User: The target is a dCTP deaminase from a Planctomycetota bacterium, and the binder is a nanobody, numbered sequentially along its chain.
Target: MILSKEQILEELESGRLLIDPFDPSLVGAASVDLTVSRYFRRLSLHGGPIDVRQEADYRDYSELVEVAEDGCIEVNPRETILGITREQVGLPDNLCGWFEGRSRFARLGLLVHISAGFMQPGTRNNQVLEISNMAPRPLRLFPGTPLCQFIFQRTAGNTRHQGRYTRQTIDDFRGTSAGPAKT
Starting design: QVQLVESGGGLVQAGGSLRLSCAVSGRTLSDYSMGWFRQAPGKEREFVATIGWLLGKTLYADSVKGRFTISRDTAKNMVFLQMNSLKIEDTALYYCAVLRPLTLYGQSSPEAYEYWGQGTQVTVSS

The predicted pose of the binder on its target:
Amino acid sequence: MILSKEQILEELESGRLLIDPFDPSLVGAASVDLTVSRYFRRLSLHGGPIDVRQEADYRDYSELVEVAEDGCIEVNPRETILGITREQVGLPDNLCGWFEGRSRFARLGLLVHISAGFMQPGTRNNQVLEISNMAPRPLRLFPGTPLCQFIFQRTAGNTRHQGRYTRQTIDDFRGTSAGPAKT
Amino acid sequence: QVQLVESGGGLVQAGGSLRLSCAVSGRTLSDYSMGWFRQAPGKEREFVATIGWLLGKTLYADSVKGRFTISRDTAKNMVFLQMNSLKIEDTALYYCAVLRPLTLYGQSSPEAYEYWGQGTQVTVSS
């Protein structure tokens, strides 16, 4: 069952669900909007083909771009960049999550994930966005914009995921495959 | 580091009142649910009350309903327990605690809480 607003708030209050920072104005009827941070990565245009192997790490094939809080980043037509949410989301063993775009922005040609919109139970991380511009014009993204929505669904039974990005933070996103950023 | 310091305990006659305070440092109270527990000698730690960080919902143990009131002052980063109509069986060491994020334990379970104060003694005499 997908959680309604009331159920999302109840899970947050009881400590079964984490959203940090939390802004009550971002809660919709059955979703929570998540905001993009000021940290982005442009995919590298240089070098040979990327070997899509199990050990591949996106930080090795992208460059960090930090924008001012009152600044923006331009996403060129047909470009994909990475962003990361300001909010950390933590799921208990009986909830999973789904990323979706918001229609307001999707109708401008903006994608917020390619094909990895599912968050496993037991994950506690900041969400990496795979931001693609399918419009014929550049799109400007502004830190703090609620670019996506997050939908919560109860699992049948309890389960816990272990994986590379289950605890990924903004500092990890800002860092290299060797470790998180210190500043 | 999160630290919790309880105060306001003491000796009181049955039927009397006390107000316990819990000062929270190292964390902003508006982000976390809080609870009060108590422990009498030779007994397990017993749930007393909890207050939610977001909705302010309260839950009370049946033994204290109507007599105790939990409240908070987020500006002062403090949680309170107003104890009225005190009984001899309310004698215990009273602890405040911070609810663990991402817990499946119920809010009346001590296992749901990650940080604990040292406690303040409440003694109710006849």
């Amino acid at each position: 069952m997908i959680l309604s607003k009331e159920q999302i708030l109840e899970e947050l209050e009881s400590g079964r669900l984490l959203i940090d920072p939390f802004d009550p104005s971002l809660v919709g009827a059955a979703s929570v909007d998540l905001t993009v941070s000021r940290y982005f990565r442009r995919l590298s245009l240089h070098g040979g083909p990327i070997d899509v192997r199990q050990e591949a790490d996106y930080r090795d094939y992208s460059e960090l771009v930090e924008v001012a809080e009152d600044g923006c980043i331009e996403v060129n037509p047909r470009e994909t960049i990475l962003g990361i949410t300001r909010e950390q989301v933590g799921l208990p063993d009986n909830l999973c999550g789904w990323f979706e775009g918001r229609s307001r922005f999707a109708r401008l040609g903006l994608l917020v994930h390619i094909s990895a919109g599912f968050m496993q139970p037991g994950t506690r991380n900041n969400q990496v966005l795979e931001i693609s511009n399918m419009a014929p014009r550049p799109l400007r993204l502004f830190p703090g914009t609620p670019l996506c929505q997050f939908i919560f669904q109860r699992t049948a039974g309890n389960t816990r995921h272990q994986g590379r990005y289950t605890r990924q933070t903004i500092d990890d996103f800002r860092g290299t495959s060797a470790g998180p950023a210190k500043t | 580091q999160v630290q919790l310091v309880e105060s306001g305990g003491g000796l009181v006659q049955a039927g009397g009142s006390l107000r316990l305070s819990c000062a929270v440092s190292g964390r902003t109270l508006s982000d976390y649910s809080m609870g009060w527990f108590r422990q009498a000698p030779g007994k397990e730690r017993e749930f007393v009350a909890t207050i939610g960080w977001l909705l302010g919902k309260t839950l009370y143990a049946d033994s204290v309903k109507g007599r105790f009131t939990i409240s908070r002052d987020t500006a002062k980063n403090m949680v309170f327990l107003q104890m009225n109509s005190l009984k001899i069986e309310d004698t215990a060491l009273y602890y405040c605690a911070v609810l663990r994020p991402l817990t499946l334990y119920g809010q009346s379970s001590p296992e749901a809480y990650e940080y604990w104060g040292q406690g303040t003694q409440v003694t109710v005499s006849s």
How does it sit?

Model: All structures and outcomes here come from computational prediction, and none is an experimental measurement. The binder gathers around the end of a target helix, at E13. Binder S33 in CDR1 and W53 in CDR2 hydrogen bond to that helix's backbone, while the backbones of binder L55, G56 and K57 bond to E13. K57 also forms a salt bridge with target E10. In CDR3, L102 and T103 pair backbones with target G15, and L102 lies against the neighboring loop and strands.

User: Does the swap G52L strengthen the binder's hold?

Model: No, predicted binding gets weaker. This CDR2 glycine only grazes target E13, and with leucine the model finds no reliable pose. There may be little room for a side chain. The starting design remains the running best.

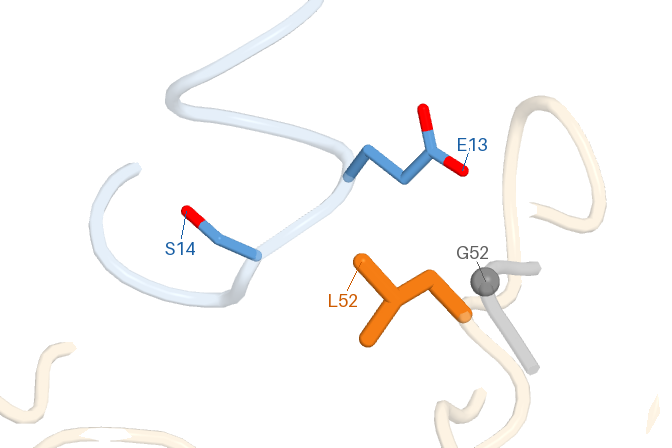
G52L near target E13 and S14, with the old side chain gray, the new one orange and target residues blue. In every panel, a dashed line is a polar contact in that particular model; the text goes by what most predictions agree on, which may be fewer bonds.

User: Would P101R tighten or loosen the grip?

Model: Tighten it, in the prediction. The CDR3 proline merely brushes target G15 and R124, whereas arginine's long side chain rests on target L18. Binder L102 gains target R16 but loses L91, R124 and its backbone bond to G15. Added reach or a freer loop may explain the gain. P101R joins the running best.

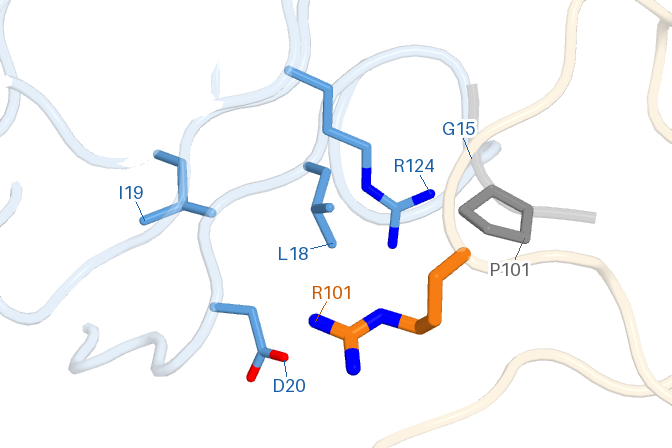
P101R with target G15, L18, D20 and R124.

User: Suppose Q107R goes in. Is binding predicted to drop?

Model: No, it's predicted to stay about level. Both side chains lean on target S14 from CDR3, and the added charge finds no partner. Q107 stays.

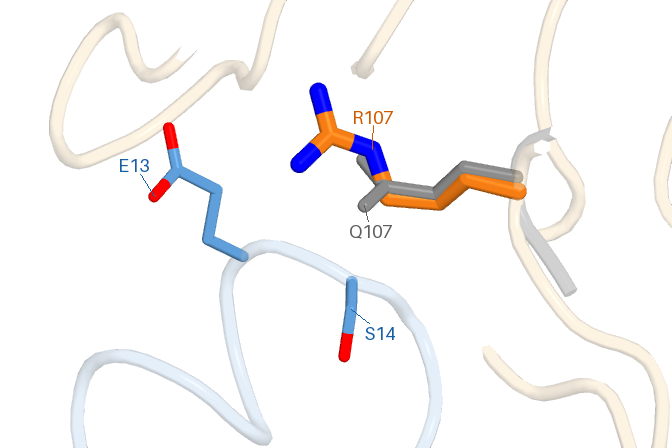
Q107R with target E13 and S14.

User: Assess whether S33D damages binding.

Model: It does; predicted binding suffers badly. Serine bonds to the backbone of target E13, while aspartate leaves no dependable pose. A helix end exposes carbonyl oxygens, which probably suit a small hydrogen-bond donor and repel a carboxylate. S33 stays.

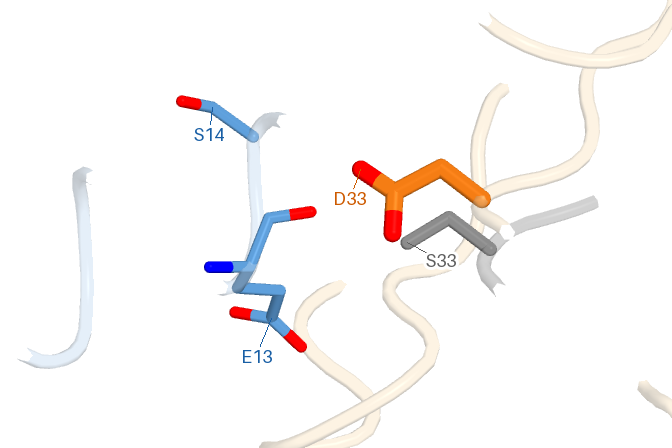
S33D with target E13 and S14.

User: Briefly, Y32H and binding?

Model: It impairs predicted binding severely. This CDR1 tyrosine has no consistent target contact, yet histidine leaves the pose uncertain. The contacts don't explain it, though tyrosine may support the binder's own loops. Y32 stays.

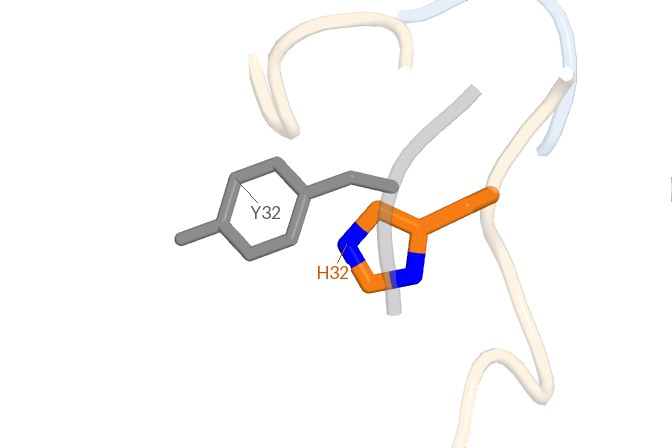
Y32H, with no target residue near enough to draw.

User: Does W53Y strengthen the hold in this round?

Model: Yes, it's predicted to strengthen binding. Tryptophan touches target L12, E13 and F22 and bonds to L12's backbone. Tyrosine rests only on E13 and bonds to it through its own backbone. Binder L55 gains target E6 and L102 regains target R124, while R101 loses target L18 and L102 loses target G90. The smaller ring may let CDR2 settle better on the helix. The running best now carries P101R and W53Y.

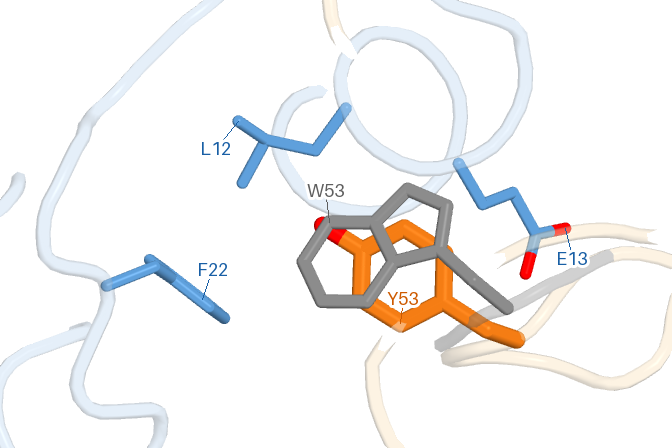
W53Y with target L12, E13 and F22.

User: Would L102F tighten or loosen the grip?

Model: It's predicted to loosen it greatly. Leucine lies against target L17, L18 and R124, and phenylalanine yields no trustworthy pose. The rigid ring may be hard to accommodate in CDR3 as it stands. The swap is set aside.

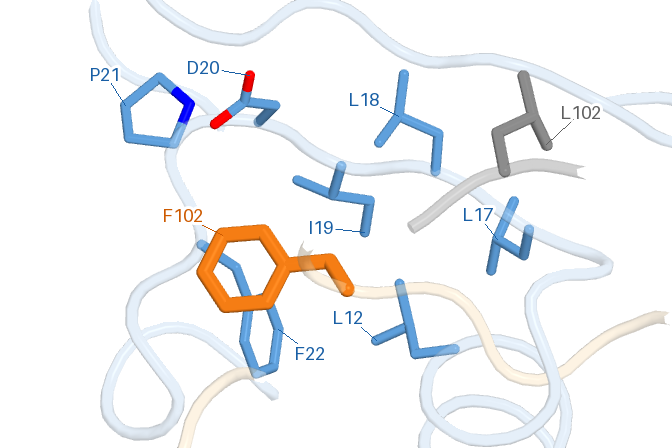
L102F laid onto the earlier design's pose, with target L17, L18 and F22.

User: Take Q107R again, now with Y53 present. Is binding predicted to drop?

Model: Yes, it's predicted to drop. Either residue still touches target S14, so the contacts don't explain why a previously neutral swap now carries a cost. Q107 stays.

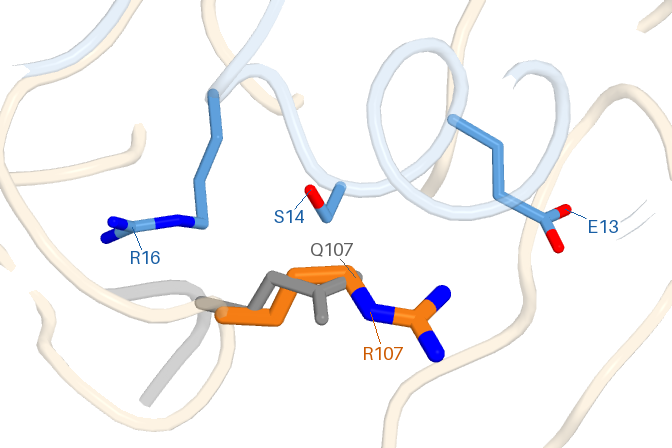
Q107R with target E13, S14 and R16.

User: Assess whether D31N damages binding.

Model: It doesn't; predicted binding is stable. Neither residue at this CDR1 position keeps a contact with the target, so the charge probably matters little. The running best keeps D31.

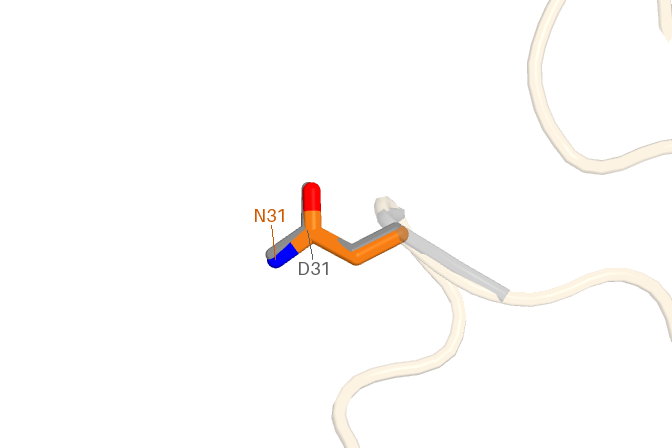
D31N, with no target residue near enough to draw.

User: What about G52W together with Y53Q?

Model: The pair sharply impairs predicted binding. Binder G52 and Y53 both sit by target E13, and replacing them leaves no convincing pose. Bulk at 52 is a suspect, given the leucine result, but losing the ring at 53 could also hurt. Neither is kept.

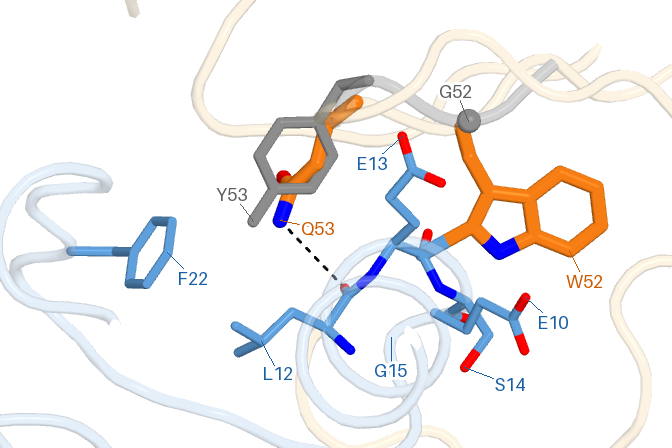
G52W and Y53Q with target L12, E13, S14 and F22.

User: Do G52R and G56A strengthen the hold?

Model: No, predicted binding gets much weaker. Binder G52 skims target E13 and G56 offers it a backbone bond, but the variant has no settled pose. Glycines allow close approach and tight turns, so either swap could disrupt CDR2. Both are dropped.

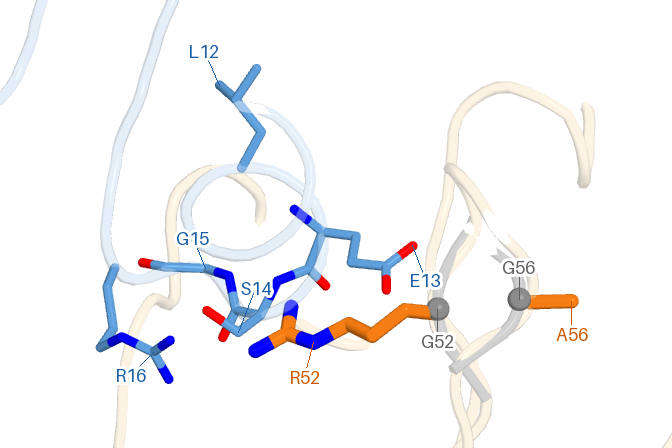
G52R and G56A laid onto the earlier design's pose, with target E13, S14 and G15.

User: Would Y53E tighten or loosen the grip?

Model: Loosen it greatly, the model predicts. Tyrosine's packing and backbone bond with target E13 give way to an uncertain pose. Glutamate removes the ring and puts a negative charge beside another, a likely mismatch. Y53 stays.

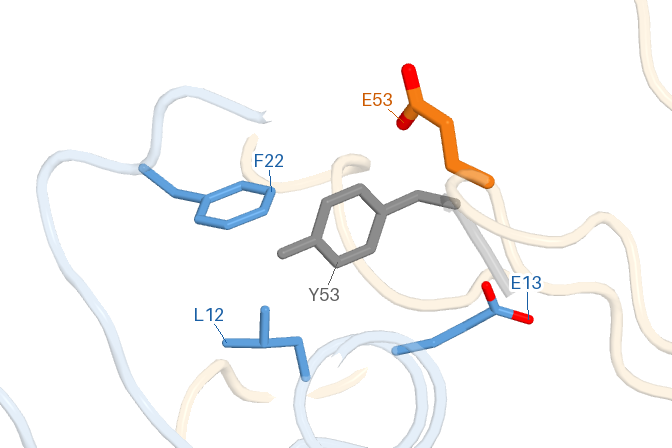
Y53E with target L12, E13 and F22.

User: With L55M, is binding predicted to drop?

Model: Yes, and steeply. This CDR2 leucine covers target E6, L9, E10 and E13 along one helix face, and methionine gives no reliable pose. Both are hydrophobic, so leucine's branched, less flexible shape may be what matters. L55 stays.

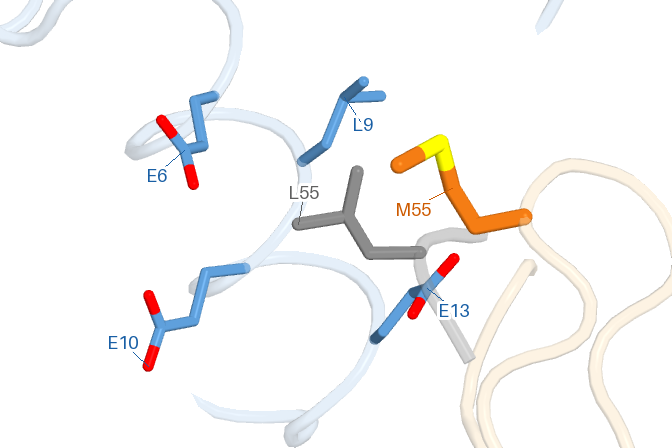
L55M with target E6, L9, E10 and E13.

User: Assess whether L102F with L104Q damages binding.

Model: It doesn't; predicted binding improves. Phenylalanine keeps leucine's contacts with target L17, L18 and R124 and adds R16 and G90. Binder L104 only brushes target R160, and glutamine has no lasting contact. Since L102F alone fares badly on the same design, Q104 appears to make the ring workable, perhaps by changing how CDR3 sits. L104Q is untested alone. Both join the running best.

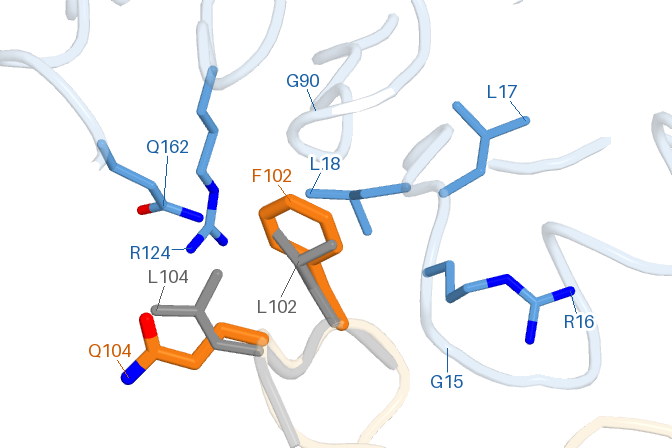
L102F and L104Q with target R16, L17, L18, G90 and R124.

User: Briefly, S33N with F102T?

Model: They impair predicted binding heavily. Binder S33 bonds to target E13's backbone and F102 spans the patch around target L18, but with both replaced the pose is unresolved. Asparagine may be too large, or threonine too small, and this round can't separate the two. Neither is kept.

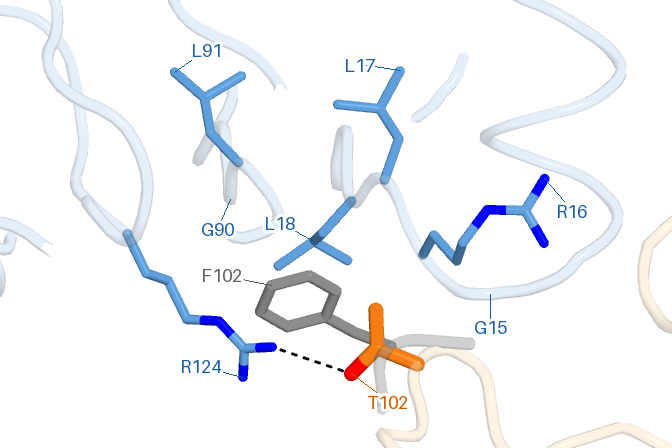
F102T with target R16, L17, L18, G90 and R124.

User: Do L99E and F102L strengthen the hold?

Model: No, predicted binding is far weaker, with no dependable pose. In CDR3, L99 rests on target S14 and F102 on the L18 patch. Leucine serves at 102 in earlier designs, which casts suspicion on the charge at 99, but those designs lack Q104, so the cause stays open. Both are dropped.

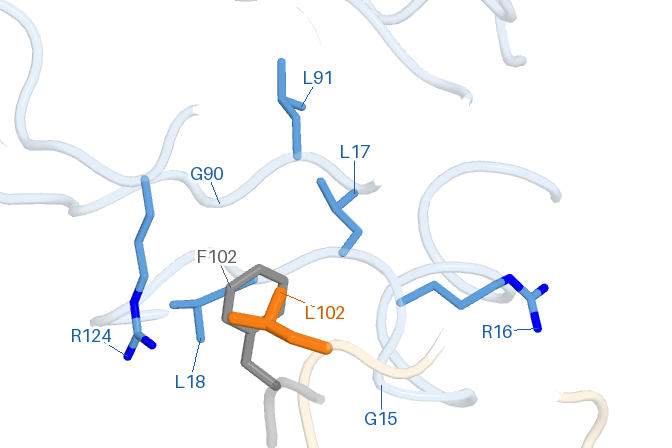
F102L with target R16, L17, L18, G90 and R124.

User: Would S33H tighten or loosen the grip?

Model: It's predicted to loosen it greatly. Histidine keeps the bond to target E13's backbone and adds packing there, and binder R101 gains a salt bridge with target D20. These contacts don't explain the loss, though the larger ring may strain a snug site. S33 stays.

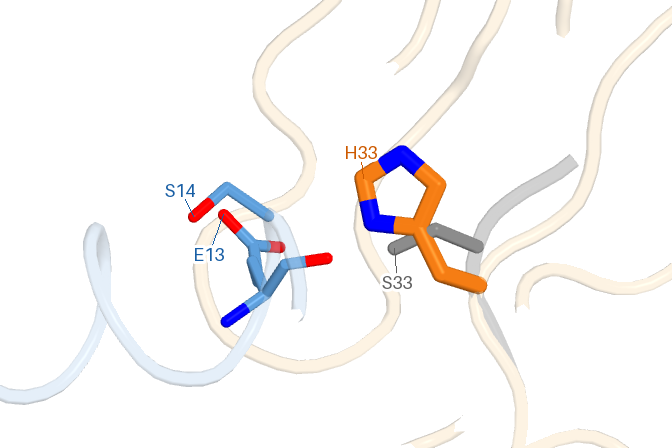
S33H with target E13 and S14.

User: If K57R goes in, is binding predicted to drop?

Model: No, it's predicted to hold about level. Lysine and arginine both form salt bridges from CDR2 to target E6 and E10. Arginine adds packing on E6 but loses the backbone bond to E13. Positive charge seems to be the shared essential, and K57 stays.

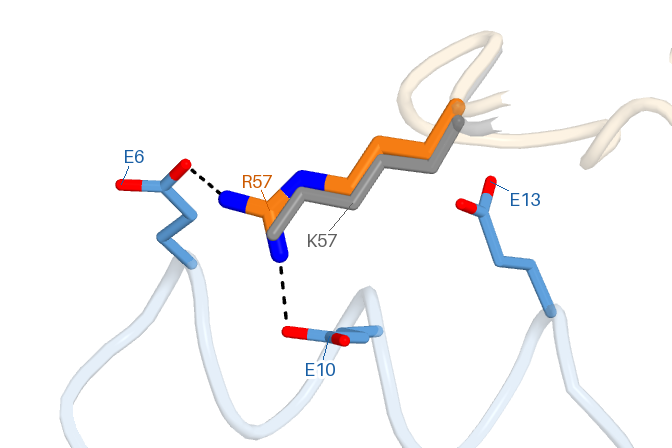
K57R with target E6, E10 and E13.

User: Which design comes out best overall?

Model: The one carrying W53Y, P101R, L102F and L104Q. Its modelled interface is confident, and it is predicted to bind far better than the start.
Final design: QVQLVESGGGLVQAGGSLRLSCAVSGRTLSDYSMGWFRQAPGKEREFVATIGYLLGKTLYADSVKGRFTISRDTAKNMVFLQMNSLKIEDTALYYCAVLRRFTQYGQSSPEAYEYWGQGTQVTVSS

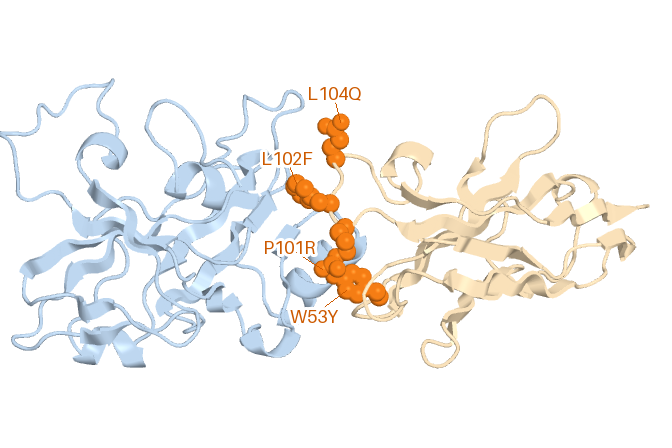
The whole final complex, with the target pale blue, the binder pale orange and side chains that differ from the start as orange spheres.

User: What does this target want from a binder?

Model: The predictions favor a close fit around target E13, held by backbone bonds from binder residues 53 through 57 and by a small serine at 33. They favor glycine at binder 52, tyrosine at 53, leucine at 55 against the helix face, and lysine or arginine at 57 facing target E6 and E10. Binder L54, never swapped, covers target L9, L12 and F22.

In CDR3, they favor arginine over proline at 101, and phenylalanine at 102 on the patch around target L18, provided glutamine accompanies it at 104. Binder L99 and Q107 rest on target S14, and T103 pairs backbones with target G15.

They disfavor bulk at binder 33 or 52, negative charge at 33 or 53, methionine at 55, arginine at 107 and histidine in place of Y32, even though that tyrosine has no steady hold on the target.